Designing a nanobody against a DUF3572 protein

The target was a DUF3572 domain-containing protein from Minwuia sp.

Target sequence: MRDERPTIMALNAVQHIAADEHLLSAFVQQAGVTPAEVRDRIMEPEFQAGVMDFIMGDEQLALDFCAAFGHPPESLKAVRRALPGAGTEYY

Starting nanobody, numbered sequentially: QVQLVEYGGGSVQAGGYLRLSCVASGSLLSKLPMGWYRQAPGKERELVASITIGGSTNYADSVKGRFTISRDNAKNTVYLQMNSLKPEDTAVYYCAAILEVFNLAVYWGQGTQVTVSS

Structure prediction before any mutation:
């Protein structure tokens, strides 16, 4: 049975990002999408990978996110590995 | 896989009450806002009640004061207490996990029928 943790964590991450206008603005610029496209694409694994890359690209953001949603920081790499396009550094 | 399963639907006379339950898989309930939607025949699906991760609630005007949403995280269950039921409350009721910022339901239950007779 597939682990739903990557999807749930990505949904939590989008909620974290969208609650802060500066984070949302930075994410949509980095991803090259509109805020409306976030709504349409959040259930796509490739989009979820991009969300997790954004969170994990800033150490303090990653720690703040994990604290806000009660996720162990050490689980971020495992979640990223379960999503498309992970580099070998996550293994 | 994320699963939401509704219980408690059925038939009742106008003025009666029902309590719906929605059991969520794993710890999903504590991680996402939850809502109850309904869809009557020939009508659009509408949000009836929602509850945030922190416990704040919101209700459609048509049910305010009659319906109460609550959650029990220890049982992974969301409830909808429906009092003073009216024939116009007749619908299929759906439990959903939602992203409140986007007003978006991301997981749905299969639905449970509620029928209120005159």
């Amino acid at each position: 049975m597939r682990d739903e943790r990557p999807t749930i964590m990505a949904l939590n991450a989008v909620q974290h990002i969208a609650a802060d206008e500066h984070l949302l603005s930075a994410f949509v610029q980095q991803a090259g999408v509109t805020p409306a496209e976030v709504r349409d694409r959040i259930m796509e694994p490739e989009f979820q990978a991009g969300v997790m890359d954004f969170i994990m690209g800033d150490e303090q953001l990653a720690l703040d996110f994990c604290a806000a949603f009660g996720h162990p920081p050490e689980s971020l790499k495992a979640v990223r590995r379960a999503l498309p396009g992970a580099g070998t550094e996550y293994y | 896989q994320v699963q939401l399963v509704e219980y408690g639907g059925g038939s009742v006379q106008a003025g009666g009450y029902l309590r719906l339950s929605c059991v969520a898989s794993g710890s999903l309930l504590s991680k996402l806002p939850m809502g109850w939607y309904r869809q009557a025949p020939g009508k659009e699906r509408e949000l009836v009640a929602s509850i945030t991760i922190g416990g704040s609630t919101n209700y459609a005007d048509s049910v305010k004061g009659r319906f109460t949403i609550s959650r029990d995280n220890a049982k992974n269950t969301v409830y909808l207490q429906m009092n003073s039921l009216k024939p116009e409350d007749t619908a299929v009721y759906y439990c959903a996990a939602i992203l409140e910022v986007f007003n978006l339901a991301v997981y749905w239950g299969q639905g449970t029928q509620v029928t209120v007779s005159s």

Nothing was measured; every structure and effect on binding was a computed prediction.

Variant 1. In silico, Val101Ile/Tyr107Leu sharply lowered affinity. In CDR3, Val101 had touched target Ala18, and Tyr107 had rested against target Leu11 and Met43. No reliable binding pose emerged, so neither the added bulk nor the lost ring could be singled out. The starting sequence remained the working design.

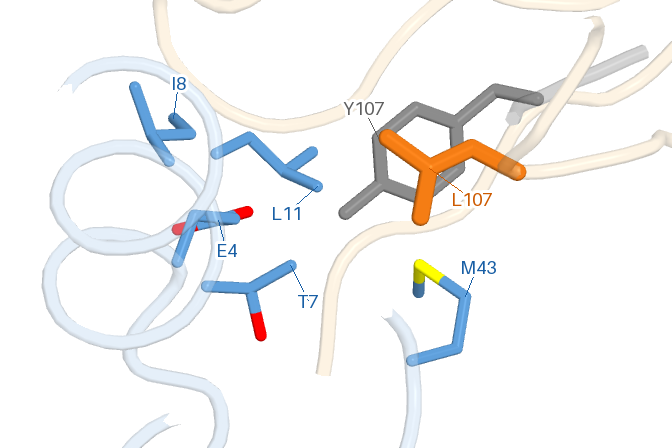
Tyr107Leu near target Leu11 and Met43, with the old side chain gray, the new one orange and target residues blue. In every panel, a dashed line is a polar contact in that particular model; some don't hold up in repeat predictions, and the text doesn't count them.

Variant 2. With Phe102Tyr/Ala105Pro, the binder was predicted to bind much more readily. At CDR3 position 102, tyrosine kept phenylalanine's contacts with target Val38 and Arg39 but left Val14 and Ala18. Position 105 made no lasting contact before or after, while the binder's Val101 backbone gained a hydrogen bond to target Gln15. Proline may have steadied the loop, or tyrosine may have better suited a partly polar site. Both were carried forward.

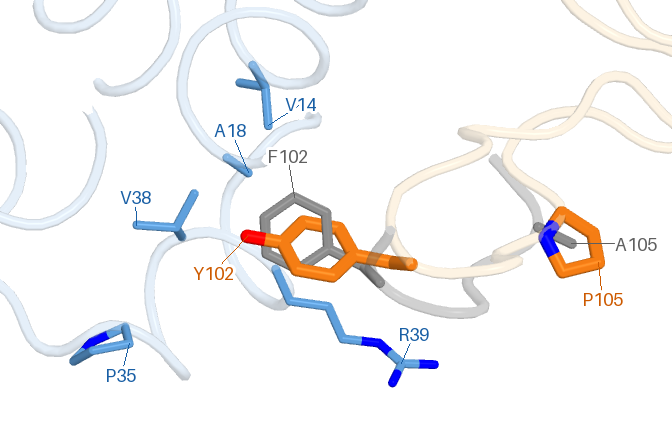
Phe102Tyr/Ala105Pro with target Val14, Ala18, Val38 and Arg39.

Variant 3. Predicted affinity after Leu32Phe/Leu104Arg was greatly reduced. Leu32 in CDR1 had lain against target Ile8 and Leu11, and Leu104 in CDR3 against target Arg39. Placing one arginine beside another could have caused repulsion, but the complex was too uncertain to confirm this. The pair was dropped.

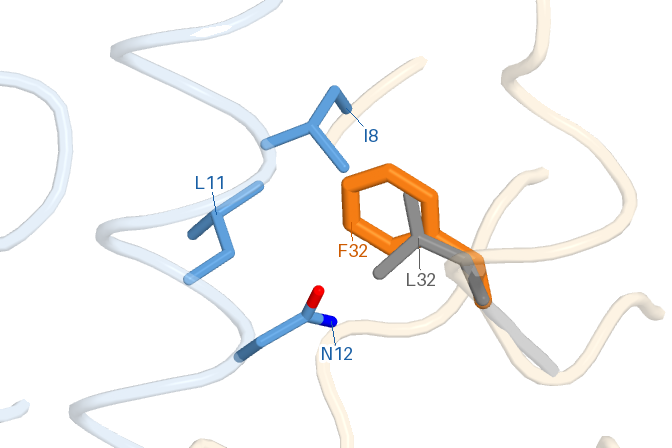
Leu32Phe, overlaid on the earlier pose, near target Ile8, Leu11 and Asn12.

Variant 4. In silico, Leu99Phe/Val101Ile/Tyr107Lys weakened binding severely. These CDR3 residues had met the target at Leu11 and Gln15 (Leu99), Gln15 and Ala18 (Val101), and Met43 (Tyr107). Crowding around Gln15 or a charge beside the nonpolar methionine might have been responsible, though no dependable pose was found. The working design stood.

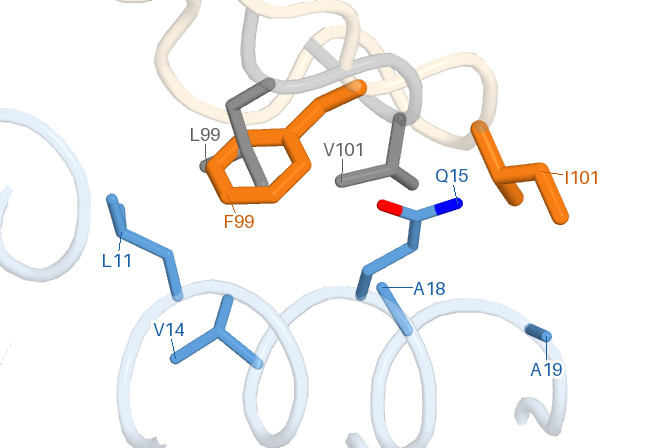
Leu99Phe/Val101Ile near target Leu11, Gln15 and Ala18.

Variant 5. Carrying Gly26Arg/Leu28Val/Lys31Gly in CDR1, the binder was expected to bind more readily. Lys31 had touched target Ile8 and His71 and hydrogen-bonded to the target backbone at Phe69 and Gly70. Glycine gave these up, keeping only the backbone hydrogen bond to target Asn12. Val28 grazed target Glu4 and Ile8, and Arg26 found no steady partner.

Elsewhere, binder Gln3 hydrogen-bonded to target Glu4 as binder Val2 left it, and the binder's Tyr102 and Tyr107 reached target Ala18 and Ile8, respectively. Trimming CDR1 may have let the binder settle better. This became the working design.

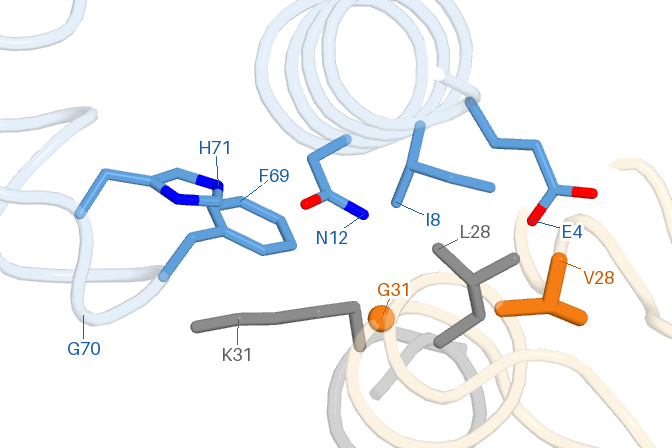
Lys31Gly/Leu28Val with target Glu4, Ile8, Asn12 and Phe69.

Variant 6. Modelled affinity after Leu32Phe/Pro33Ala/Val106Ile improved. Phe32 met only target Leu11, where leucine had also reached Ile8, and CDR1 position 33 still made no steady contact. In CDR3, Ile106 skimmed target Leu11, Ile42 and Met43, whereas valine had sat firmly against Leu11 and Met43.

The binder's framework Val2 gained target Glu4 and Ile8, and its CDR2 Ile53 gained target Gln15. Its Gln3 and Gly31 hydrogen bonds and Tyr107's contact with target Met43 disappeared. The benefit may have come from redistributed packing, and all three substitutions were kept. Phe32 was evidently tolerated here, which cast more suspicion on Arg104 in variant 3.

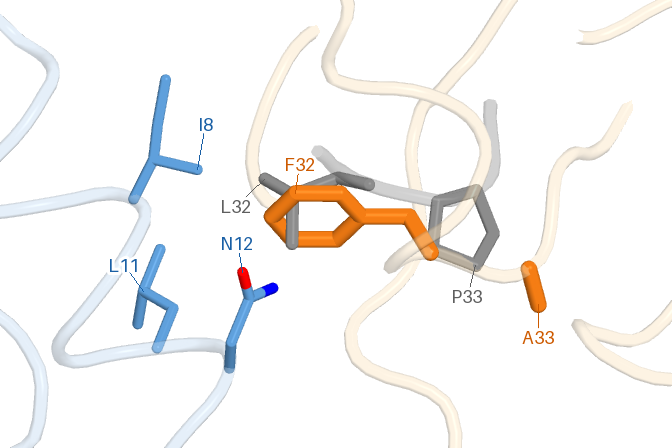
Leu32Phe/Pro33Ala near target Ile8, Leu11 and Asn12.

Variant 7. In silico, Leu99Val/Leu104Phe/Ile106Leu lowered affinity. The pose shifted, and the shorter Val99 met target Ile42 instead of Leu11 and Gln15. Phe104 stayed on target Arg39, while Leu106 brushed only target Ile42 and Met43. Binder Arg26 formed a salt bridge with target Glu4 but approached the like-charged Arg2. That apparently could not offset losing the binder's Val2 contacts and its Glu100 backbone bond to target Gln15. The variant was discarded.

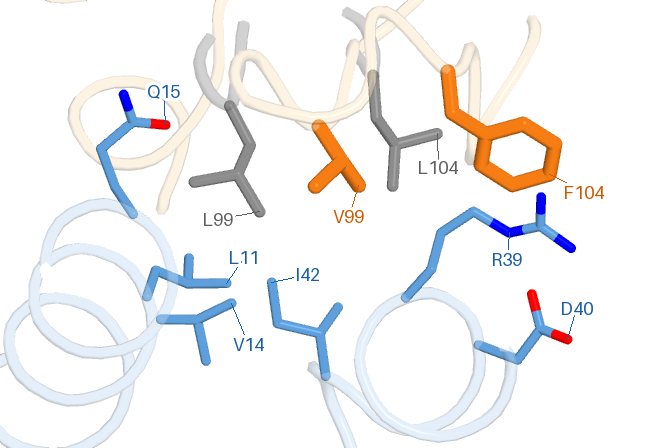
Leu99Val/Leu104Phe with target Leu11, Gln15, Arg39 and Ile42.

Variant 8. With Val101Ile/Leu104Ile/Tyr107Asn, the binder was predicted to bind far less readily. Ile101 extended to target Ala19 but lost the backbone bond to Gln15, and Ile104 remained on target Arg39. Small, polar Asn107 abandoned target Leu11, plausibly a costly loss of nonpolar contact. The pose moved, again trading the binder's Val2 contacts for the Arg26 salt bridge. Nothing was retained.

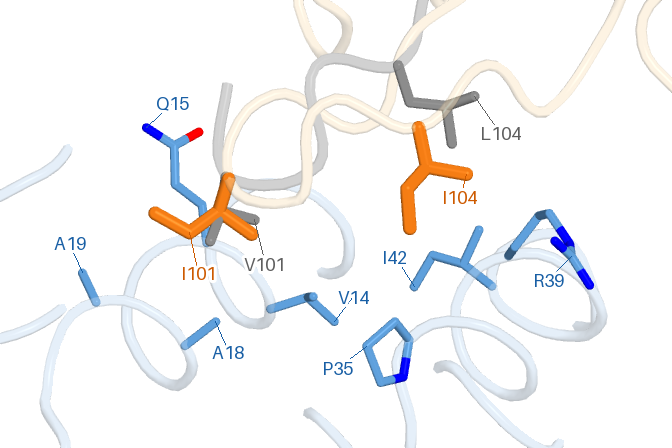
Val101Ile/Leu104Ile with target Gln15, Ala18, Ala19 and Arg39.

Variant 9. Computed affinity after Val28Ile/Glu100Gly/Leu104Phe was much reduced. In a displaced pose, Ile28 touched target Glu4 instead of Ile8, Gly100 lost the backbone hydrogen bond to target Gln15, and Phe104 left target Arg39. Glycine has the same backbone bonding groups, so its flexibility may have loosened CDR3. The working design was unchanged.

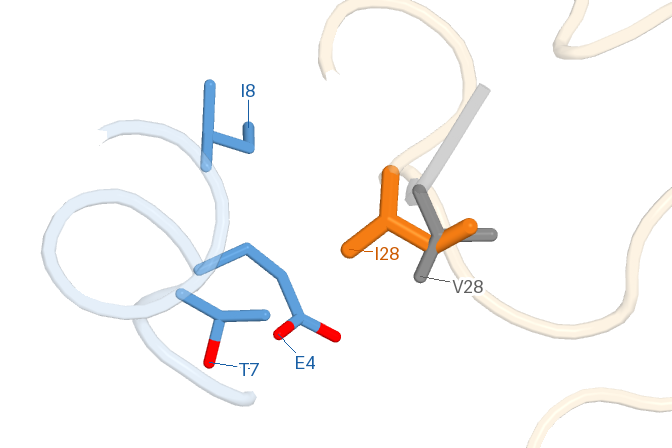
Val28Ile, with the old binder overlaid on the new pose, near target Glu4, Thr7 and Ile8.

Variant 10. In silico, Phe32Leu/Ile106Val/Tyr107Leu cut affinity substantially. Leu32 still touched target Leu11, but Leu107 left it and merely grazed target Met43, while Val106 drifted toward target Arg39. The binder shifted, losing its Val2 and Ile53 contacts. Since Leu32 and Val106 had served in earlier working designs, the missing ring at 107 was the likelier cause. The set was rejected.

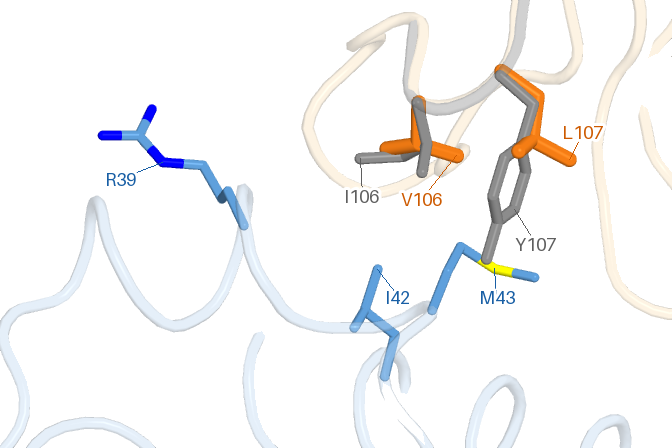
Tyr107Leu/Ile106Val, with the old binder overlaid on the new pose, near target Arg39, Ile42 and Met43.

Variant 11. Given Leu99Phe/Tyr102Gln, the binder was expected to bind much less readily. As the pose shifted, Phe99 moved from target Leu11 and Gln15 to Val38, Arg39 and Ile42. Gln102 exchanged tyrosine's contact with target Arg39 for a hydrogen bond to the target's Pro35 backbone, and binder Val101 lost its bond to target Gln15. Phenylalanine may have been too large for leucine's place. Neither substitution was kept.

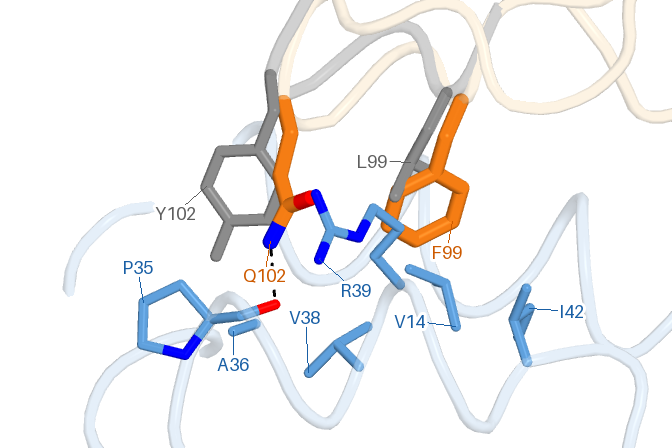
Leu99Phe/Tyr102Gln, with the old binder overlaid on the new pose, near target Pro35, Val38, Arg39 and Ile42.

Variant 12. Predicted affinity after Gly31Asp/Phe32Trp fell steeply. Gly31 had lightly touched target Asn12 and Phe69, and Phe32 had rested on target Leu11. A negative charge or a larger ring may have fitted poorly there, but the variant could not be placed with confidence. It was set aside.

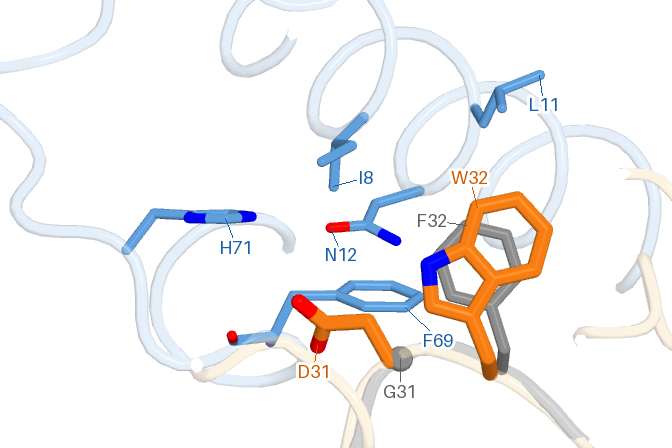
Phe32Trp/Gly31Asp, overlaid on the earlier pose, near target Leu11, Asn12 and Phe69.

Variant 13. In silico, Phe32Ile/Val101Tyr/Ile106Asn greatly lowered affinity. The binder adopted a different pose. Ile32 left target Leu11 and just reached Gln15, Tyr101 lost valine's hold on target Gln15 and Ala18, and Asn106 swapped light nonpolar contacts for a backbone hydrogen bond to target Arg39. That bond seemingly could not replace the lost packing, and the working design stayed.

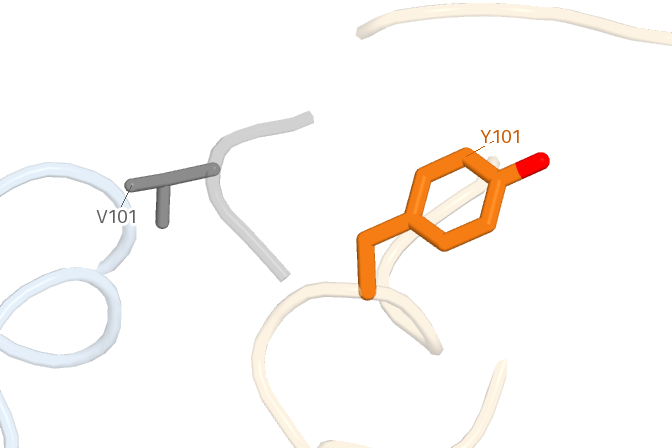
Val101Tyr, with the old binder overlaid on the new pose and no target residue close enough to draw.

Variant 14. With Arg26Lys/Leu104Phe/Tyr107Phe, the binder was modelled to bind less readily. Position 26 still lacked a steady partner, Phe104 kept target Arg39, and Phe107 kept target Leu11 while adding Ile8. Target Gln15 lost binder Ile53 and the bond from Val101, but gained one from the binder's Gly31 backbone. These mixed changes did not clearly explain the decline. None was adopted.

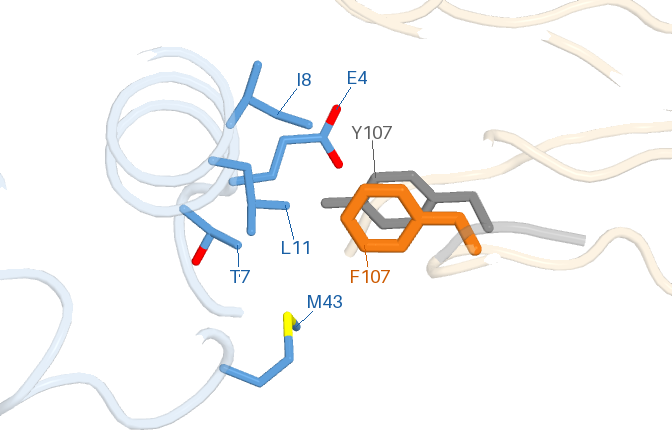
Tyr107Phe with target Ile8, Leu11 and Met43.

Variant 15. Computed affinity after Arg26Tyr/Glu100Asp/Tyr107His dropped sharply. Arg26 had made no steady contact, Glu100 had bonded to target Gln15 through its backbone, and Tyr107 had lain against target Leu11. Histidine's smaller, more polar ring may have suited that leucine poorly, although no trustworthy pose showed this. The variant was dropped.

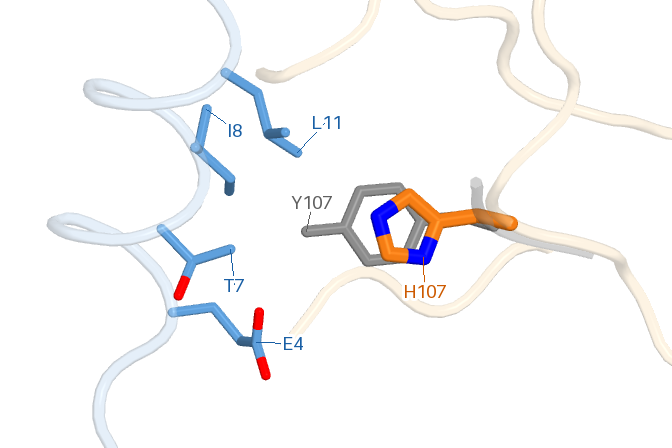
Tyr107His, overlaid on the earlier pose, near target Ile8 and Leu11.

Variant 16. In silico, Gly31Leu/Phe32Ser/Tyr107Gln weakened binding greatly. It added bulk near target Asn12 and Phe69 and replaced both aromatic partners of target Leu11 with polar residues. Uncovering that leucine was a plausible cause, but the binder's position was unresolved. The working design held.

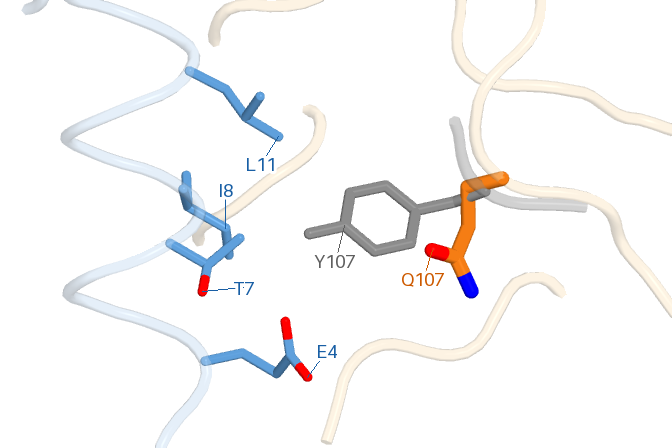
Tyr107Gln, overlaid on the earlier pose, near target Ile8 and Leu11.

Variant 17. Bearing Val28Pro/Phe32Ile/Val101Gly, the binder was predicted to bind far less readily. The original residues had touched target Ile8 (Val28), Leu11 (Phe32), and Gln15 and Ala18 (Val101). Proline restricts a backbone and glycine offers no side chain for packing, but without a credible pose the cause stayed open. These too were discarded.

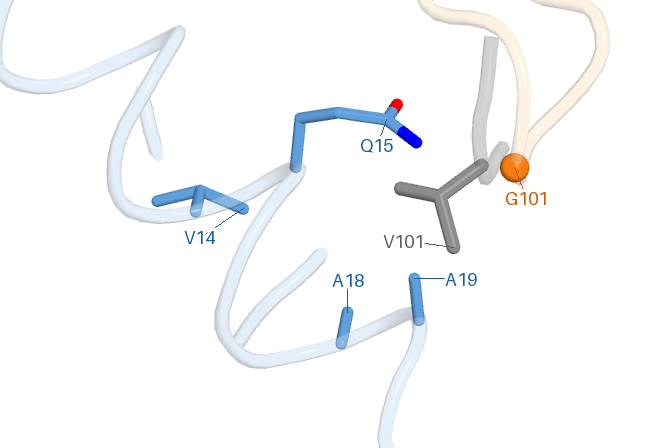
Val101Gly, overlaid on the earlier pose, near target Gln15 and Ala18.

The best design was variant 6, carrying Gly26Arg/Leu28Val/Lys31Gly/Leu32Phe/Pro33Ala/Phe102Tyr/Ala105Pro/Val106Ile. It had a confidently modelled interface and was predicted to bind far better than the start.

Final sequence: QVQLVEYGGGSVQAGGYLRLSCVASRSVLSGFAMGWYRQAPGKERELVASITIGGSTNYADSVKGRFTISRDNAKNTVYLQMNSLKPEDTAVYYCAAILEVYNLPIYWGQGTQVTVSS

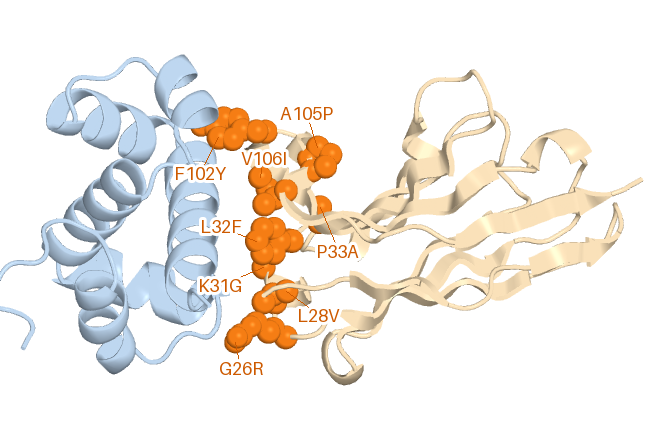
The final complex, with the target pale blue, the binder pale orange and side chains that differ from the start as orange spheres.

The predictions favored nonpolar cover for the target's helical face. Target Ile8 was met by small aliphatic side chains, the binder's Val2 and Val28, and target Leu11 by the binder's Phe32, Leu99 and Tyr107. Target Gln15 took backbone hydrogen bonds from binder Glu100 and Val101, with Ile53 and Leu99 alongside, while compact Val101 also reached target Ala18. Target Arg39 was flanked by uncharged binder residues, aromatic Tyr102 and aliphatic Leu104.

The predictions disfavored variants that removed the ring at binder position 107, resized 99 or 101, put polar residues against target Leu11, or put a positive charge beside target Arg39. A salt bridge to target Glu4 never rescued a shifted pose. Because substitutions always came in groups, these preferences remained inferences.